Biochemist: The target is a YokE-like PH domain-containing protein from unclassified Candidatus Epulonipiscium, possibly just one domain of it: MLDWDRLINYTMDQVEDETIRGGRVLYGRELYTRGIDRMLDRNEEALYLTKNNVGDAYLITTKGMIVFTRNSRRELYYDFYRDQISFIDFQSRCGRFDSDVEIIIEFNRNSRFVISIDMYYENIAKDIYYYFRDIKDRQYNNHRSYDRF

The starting design is an 84-residue minibinder: MSALEKKLLKDTKFAKYHDKFENGEIDIEYFVFIQYKAIQFIDKLIEDNKDDPEVVKELEELADAFASIYAPLKEQAEKERAQQ

Structure prediction before any mutation:
């Protein structure tokens, strides 16, 4: 017969350790209540905020992406008009206890980011991936129109 | 509410998360996520112990207790998210 208190506490110890790995996704009302809109231009809306337990966060907006790293002294901002997406991919990673998905995004100028998101949020992570892919396709089409030199 | 469900909500590390949720220190989405991870871990313990039916039975009781708390909160969180 198991000691329920010890088993529950052991379970929670493992859960706390595992929540360090894959990130959460905040969206909709959660973004509104955090006052994130005060950080944005007046015509810019927050769409998703990914956060992991090591202090990396990615705020995805209608105009770009703001990157917060645990070691960064300043936010990095990538504007979809000025900064072209050179590569976008979506991959699954399987571990013994947890699984995560990764969105890999590169901008011109050698800026590569791996956004790790817990499998619990897989469907939202796919929405983020499709959003970036649509941006990349629109950027490509805009550069191909009538600017020939 | 089962005795095991009551134990989850009293004097355990999980109860500390429940208390934080009730007083607003953590939001419903994070509390639901923690419960999801707990159930996922217990499912792995069941698989690791599948040759010991007595252990599996007890682990299933614990998973069921977590699921009883988890399911209505997940539904509530999904409803709140959709009404933004």
């Amino acid at each position: 017969m198991l000691d329920w208190d010890r088993l529950i506490n052991y379970t929670m110890d493992q859960v706390e350790d595992e929540t360090i790995r894959g990130g959460r996704v905040l969206y909709g009302r959660e973004l509104y209540t955090r006052g994130i809109d005060r950080m944005l231009d007046r015509n810019e809306e927050a769409l998703y905020l990914t956060k992991n337990n090591v202090g990396d966060a990615y705020l995805i907006t209608t105009k770009g992406m703001i990157v917060f790293t645990r070691n960064s002294r300043r936010e990095l901002y990538y504007d979809f008009y000025r900064d072209q997406i050179s590569f976008i991919d979506f991959q699954s990673r399987c571990g013994r206890f947890d699984s995560d998905v990764e969105i890999i995004i590169e901008f011109n100028r050698n800026s590569r980011f791996v956004i790790s998101i817990d499998m619990y949020y897989e469907n939202i992570a796919k929405d983020i991936y499709y959003y970036f892919r649509d941006i990349k396709d629109r950027q490509y089409n805009n550069h191909r129109s009538y600017d020939r030199f | 509410m089962s005795a095991l469900e009551k134990k989850l909500l009293k004097d355990t590390k999980f109860a500390k998360y429940h208390d934080k949720f009730e007083n607003g220190e953590i939001d419903i989405e994070y509390f639901v996520f923690i419960q999801y991870k707990a159930i996922q871990f217990i499912d792995k313990l069941i698989e690791d112990n599948k040759d010991d039916p007595e252990v599996v039975k007890e682990l299933e009781e614990l998973a069921d207790a977590f699921a009883s708390i988890y399911a209505p909160l997940k539904e509530q969180a999904e409803k709140e998210r959709a009404q933004q």

Where do they meet?

Structural biologist: Binder helices 1, 2 and 4 gather around the target's N-terminal helix, including W4, I8 and M12. Helix 3 runs past the target's F97, R24 and D118 to Y121, and the binder's tail reaches target Y27. All structures and binding effects here are computed, not measured.

Biochemist: Take K7R first. This helix 1 lysine touches target W4 and I8 and forms a salt bridge with D5.

Structural biologist: Predicted affinity is about the same. Arginine keeps those contacts, so either long cation seems to serve. The starting design remains the incumbent, our best so far.

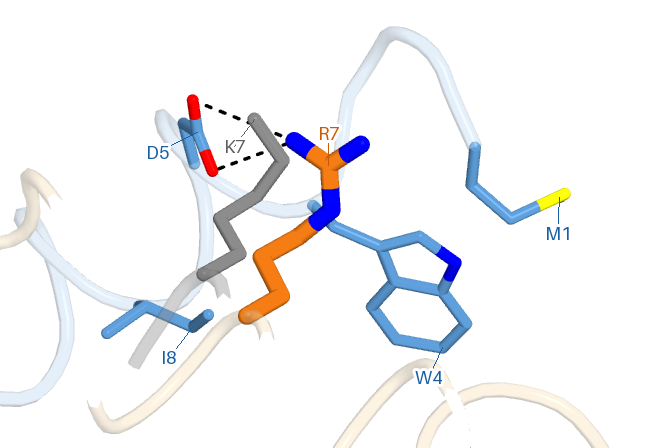
K7R beside target W4, D5 and I8, with the old side chain gray, the new one orange and target residues blue. These views use one predicted model apiece and draw its polar contacts as dashes; the discussion ignores those that don't recur across predictions.

Biochemist: What about K44Q, where helix 3 rests against target F97?

Structural biologist: Predicted affinity hardly moves, and the mutation is not kept. Glutamine touches target F97 and R96, suggesting the positive charge is dispensable.

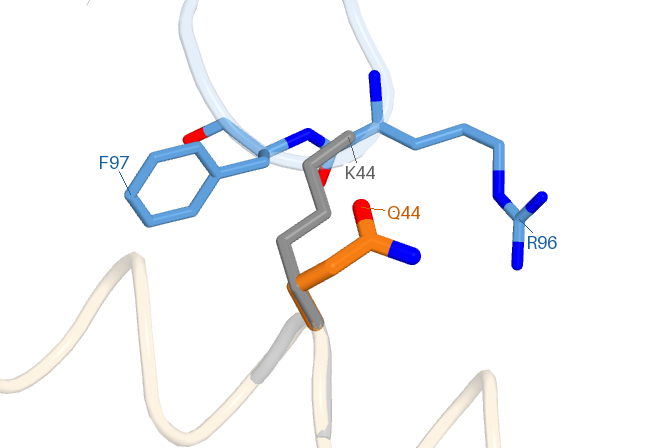
K44Q near target R96 and F97, with the old binder overlaid on the new pose.

Biochemist: F33K? That helix 3 ring sits among target T19, R24, D118, Y120 and Y121.

Structural biologist: Predicted affinity falls, and the mutant cannot be placed reliably. A flexible cation probably substitutes poorly for a broad ring here. F33 stays.

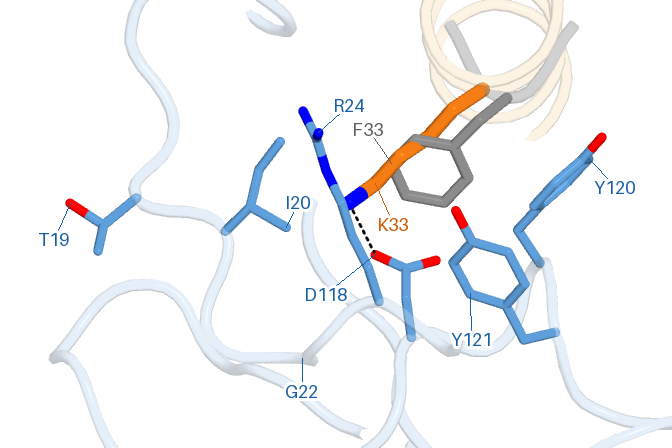
F33K amid target T19, R24, D118, Y120 and Y121.

Biochemist: E29D shortens an acid on helix 3 that lies against the target's similarly charged E30.

Structural biologist: Predicted affinity rises, making this the incumbent. Aspartate touches and hydrogen-bonds to target Y121. The shorter reach may ease repulsion while gaining a polar partner.

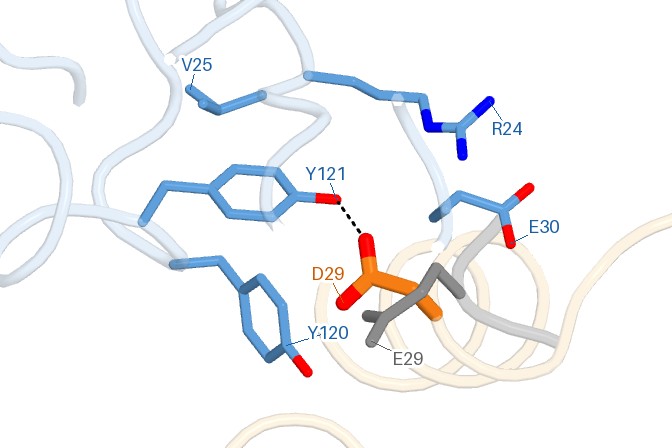
E29D near target R24, E30 and Y121.

Biochemist: Now V32I+K37P+K44R, all in helix 3. V32 touches target Y120; K37 meets V15 and I20 and pairs with D118; K44 lies by R96 and F97.

Structural biologist: Predicted affinity is far lower, with no trustworthy pose, so the incumbent stands. Proline could disrupt the helix and cannot make the salt bridge, though the three effects are inseparable.

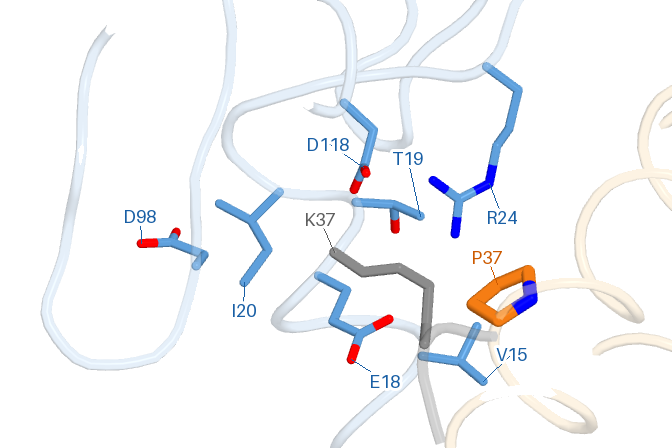
K37P near target V15, I20 and D118.

Biochemist: And L8D+K13L+F41Y? L8 in helix 1 touches target I8. K13 in helix 2 meets target N9 and M12 and pairs with D13. F41 in helix 3 covers target Y10, T11, Q14 and F97.

Structural biologist: Predicted affinity falls sharply, again without a dependable pose, and none is kept. A charge against isoleucine and a lost salt bridge are plausible costs, but tyrosine could contribute too.

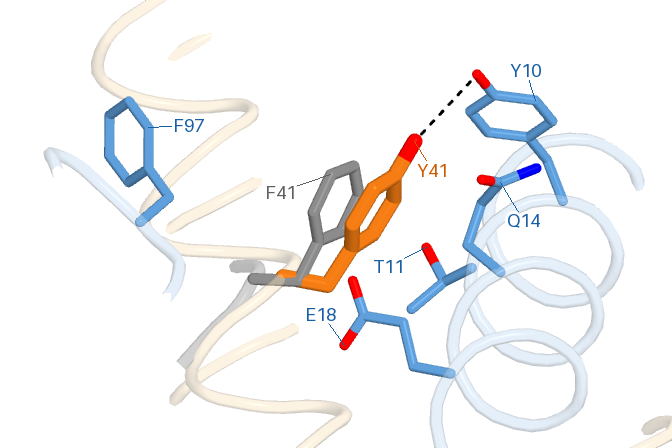
F41Y near target Y10, T11, Q14 and F97.

Biochemist: In Y30L+R81Y, Y30 on helix 3 touches target R24, while R81 on helix 4 lies against target Y27 and hydrogen-bonds to its backbone.

Structural biologist: Predicted affinity is higher, and both join the incumbent. L30 still touches target R24. Y81 nestles among target Y27, Y48, I124 and D127, hydrogen-bonding to Y48 and D127. That broader contact probably helps, although neither mutation appears alone.

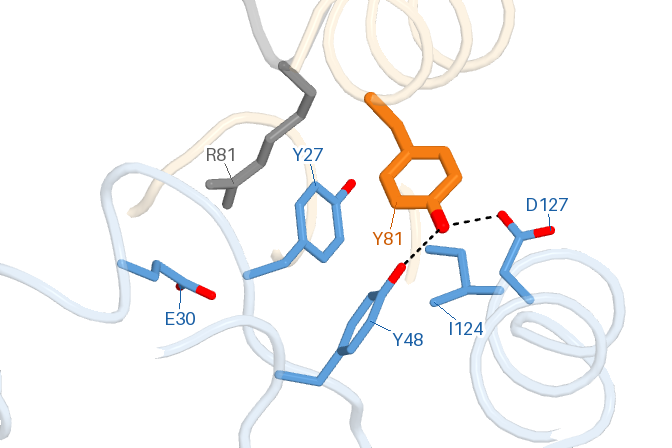
R81Y among target Y27, Y48, I124 and D127.

Biochemist: Then F41Y+Y70L+Y81R? F41 meets target Y10, T11 and Q14, Y70 on helix 4 grazes target Y120, and Y81 sits as you describe.

Structural biologist: Predicted affinity falls a long way, so the incumbent holds. Y41 keeps its neighbours and L70 makes no lasting contact. R81 keeps target Y27 and pairs with E30, but loses Y48, I124 and D127, which may explain part of the drop.

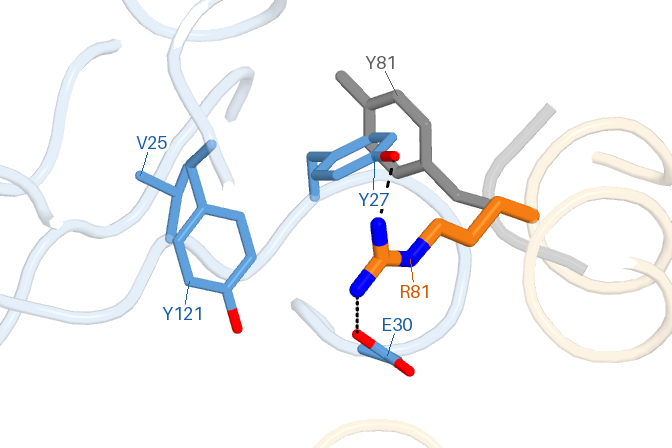
Y81R near target Y27 and E30, with the old binder overlaid on the new pose.

Biochemist: T12F changes the loop after helix 1, where threonine touches target I8.

Structural biologist: Here predicted affinity is lower, and T12 stays. Phenylalanine finds no stable partner, and binder K13 loses its backbone hydrogen bond to target N9. The bulk may displace the loop.

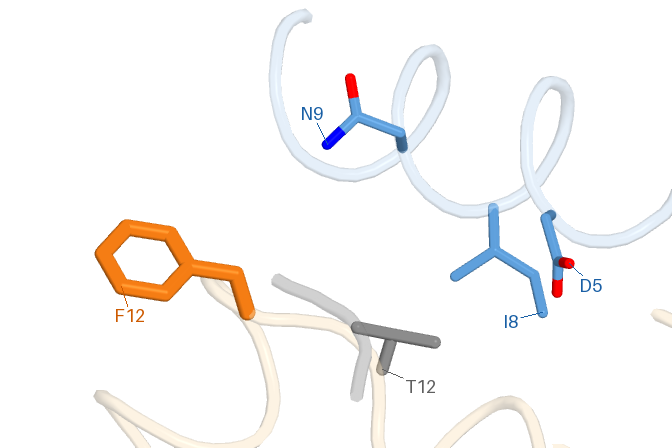
T12F near target D5, I8 and N9.

Biochemist: Q84S? The last residue touches target Y27 and hydrogen-bonds to the G28 backbone.

Structural biologist: Predicted affinity is essentially unchanged, as is the incumbent. Serine only brushes target Y27, so glutamine's contacts seem to add little.

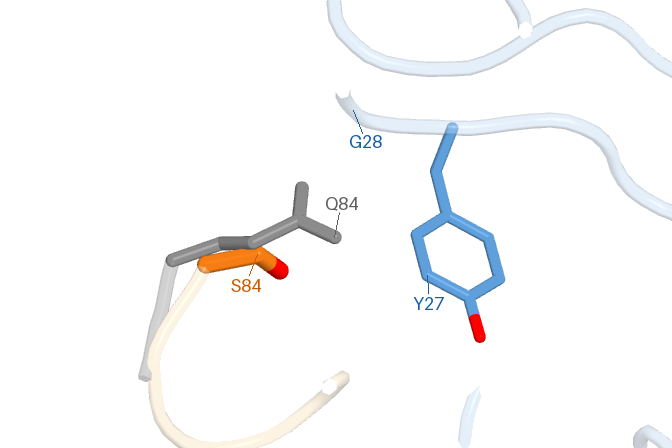
Q84S beside target Y27 and G28.

Biochemist: Consider L30D+D43N+Y81R. L30 touches target R24, D43 on helix 3 has no regular partner, and Y81 spans target Y27, Y48, I124 and D127.

Structural biologist: Predicted affinity is much lower, and all are discarded. D30 gains a salt bridge with target R24 and N43 stays unengaged. But R81 retains only target Y27, and binder D29 loses target Y121. Those losses probably outweigh the new bridge.

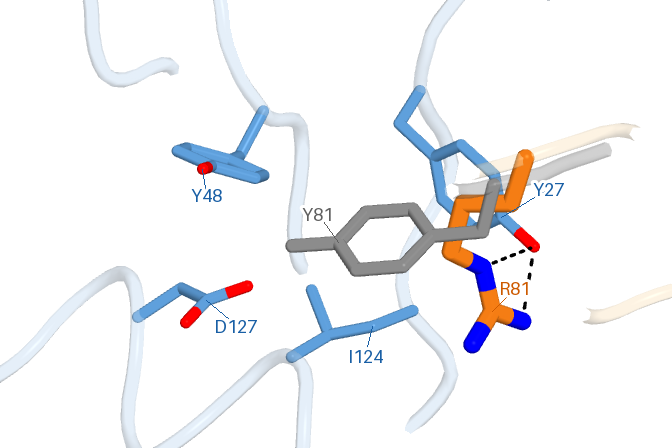
Y81R among target Y27, Y48, I124 and D127.

Biochemist: What of L9K+D27E+F33Y? L9 on helix 1 makes no consistent contact, loop residue D27 lies against the target's acidic E30, and F33 occupies the T19, R24, D118, Y120 and Y121 patch.

Structural biologist: Predicted affinity rises greatly, and this becomes the incumbent. Y33 keeps the ring's contacts and adds a hydrogen bond to target D118. The longer E27 forms a salt bridge with target R29, while K9 stays unengaged. Both new bonds may help, but credit cannot be divided.

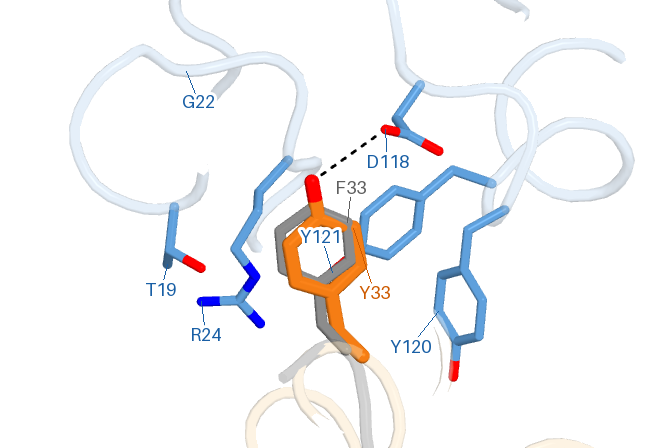
F33Y amid target T19, R24, D118, Y120 and Y121.

Biochemist: K16R+E58D? K16 on helix 2 has no fixed partner. E58 on helix 4 touches target M1, L2 and W4 and hydrogen-bonds to the L2 backbone.

Structural biologist: Predicted affinity holds level, and neither is adopted. R16 remains unengaged. D58 loses target M1 and the hydrogen bond, apparently minor contacts, while keeping L2 and W4.

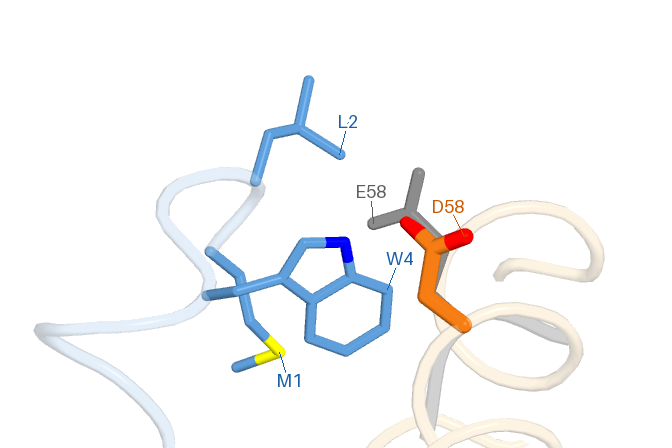
E58D beside target M1, L2 and W4.

Biochemist: Y33F+K44V removes the hydroxyl bonded to target D118 and replaces the lysine against target F97.

Structural biologist: Predicted affinity falls, so the incumbent stays. F33 keeps its neighbours without the hydrogen bond, and V44 touches target R96 instead of F97. That fits a useful hydroxyl, though valine may share the responsibility.

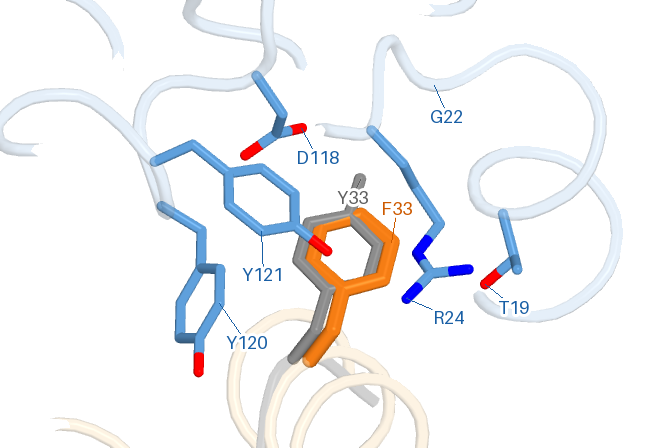
Y33F near target R24, D118, Y120 and Y121.

Biochemist: How about Y36I+I42Y+L62I? On helix 3, Y36 touches target Y120 and I42 touches T11. On helix 4, L62 meets target W4, L7 and I8.

Structural biologist: Predicted affinity is markedly lower, and none carries forward. I36 keeps target Y120, Y42 adds L7 and a hydrogen bond to T11, and I62 loses L7. Binder K7 also loses target W4 and I8. The altered shapes may disturb the fit around that target helix.

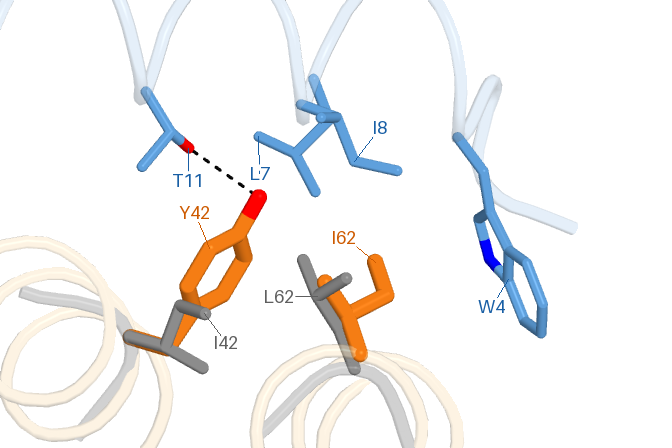
L62I and I42Y near target W4, L7, I8 and T11, with the old binder overlaid on the new pose.

Biochemist: Y33K+Q84R replaces the ring beside target D118 and the glutamine touching target Y27.

Structural biologist: Predicted affinity falls steeply, leaving the incumbent in place. K33 pairs with target D118 but loses R24 and Y121. R84 hydrogen-bonds to target Y48 and pairs with D127. As F33K also suggests, charge probably cannot replace the ring.

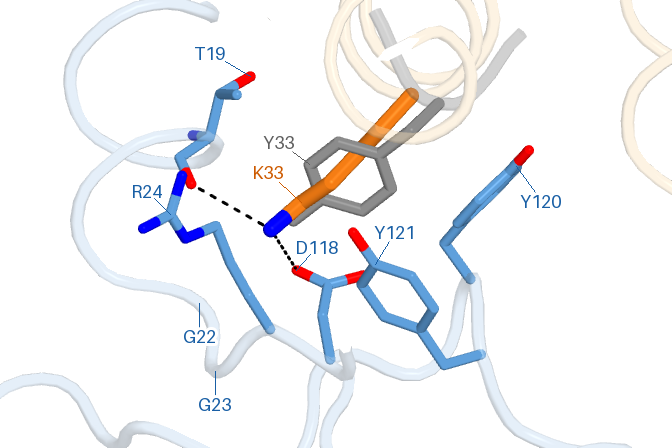
Y33K amid target T19, R24, D118, Y120 and Y121.

Biochemist: And Y33V+Y36M? Y33 fills its usual patch, and Y36 leans on target Y120.

Structural biologist: Predicted affinity is far lower, and neither is kept. M36 still touches target Y120, but V33 reaches only Y120 and Y121, giving up T19, R24 and D118. Valine is probably too small, though methionine may also cost something.

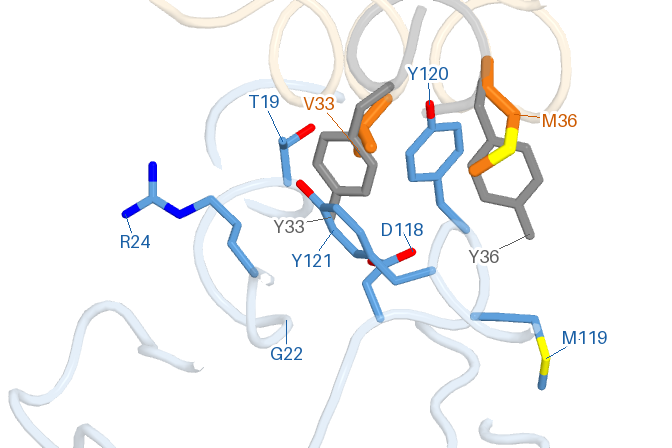
Y33V and Y36M near target R24, D118, Y120 and Y121.

Biochemist: Which design comes out best?

Structural biologist: The one carrying L9K+D27E+E29D+Y30L+F33Y+R81Y, with a confidently modelled interface and far higher predicted affinity than the start: MSALEKKLKKDTKFAKYHDKFENGEIEIDLFVYIQYKAIQFIDKLIEDNKDDPEVVKELEELADAFASIYAPLKEQAEKEYAQQ

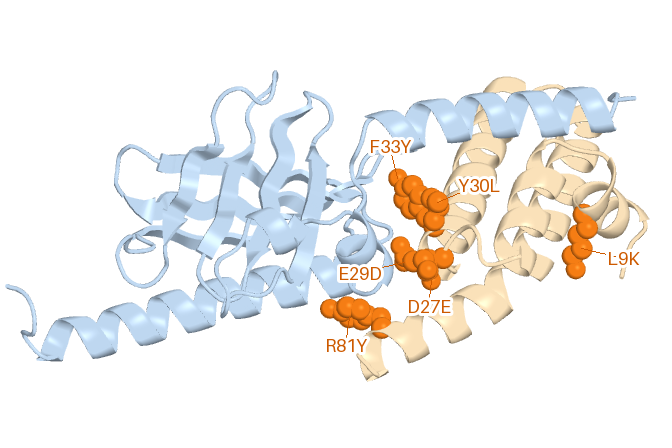
The final complex, with the target pale blue, the binder pale orange and side chains that differ from the start as orange spheres.

Biochemist: So what does this target want from a binder?

Structural biologist: The predictions favor an aromatic ring at binder position 33, preferably tyrosine bonded to target D118, and another tyrosine at 81 reaching target Y48 and D127. They favor a short acid at 29 beside target Y121, and perhaps a longer one at 27 for target R29. Both tyrosines and E27 arrive with other mutations, so their individual worth is less certain.

The best design also keeps nonpolar L8, F41, I42 and L62 against the target's N-terminal helix, with K13 and K37 pairing with target D13 and D118. Binder positions 7, 16, 44, 58 and 84 tolerate modest polar swaps.

The predictions argue against lysine at 33 and phenylalanine at 12. From combined mutants, they also discourage valine at 33, arginine at 81, an acid at 8 and proline within helix 3. Above all, they disfavor trading a well-seated ring for a salt bridge.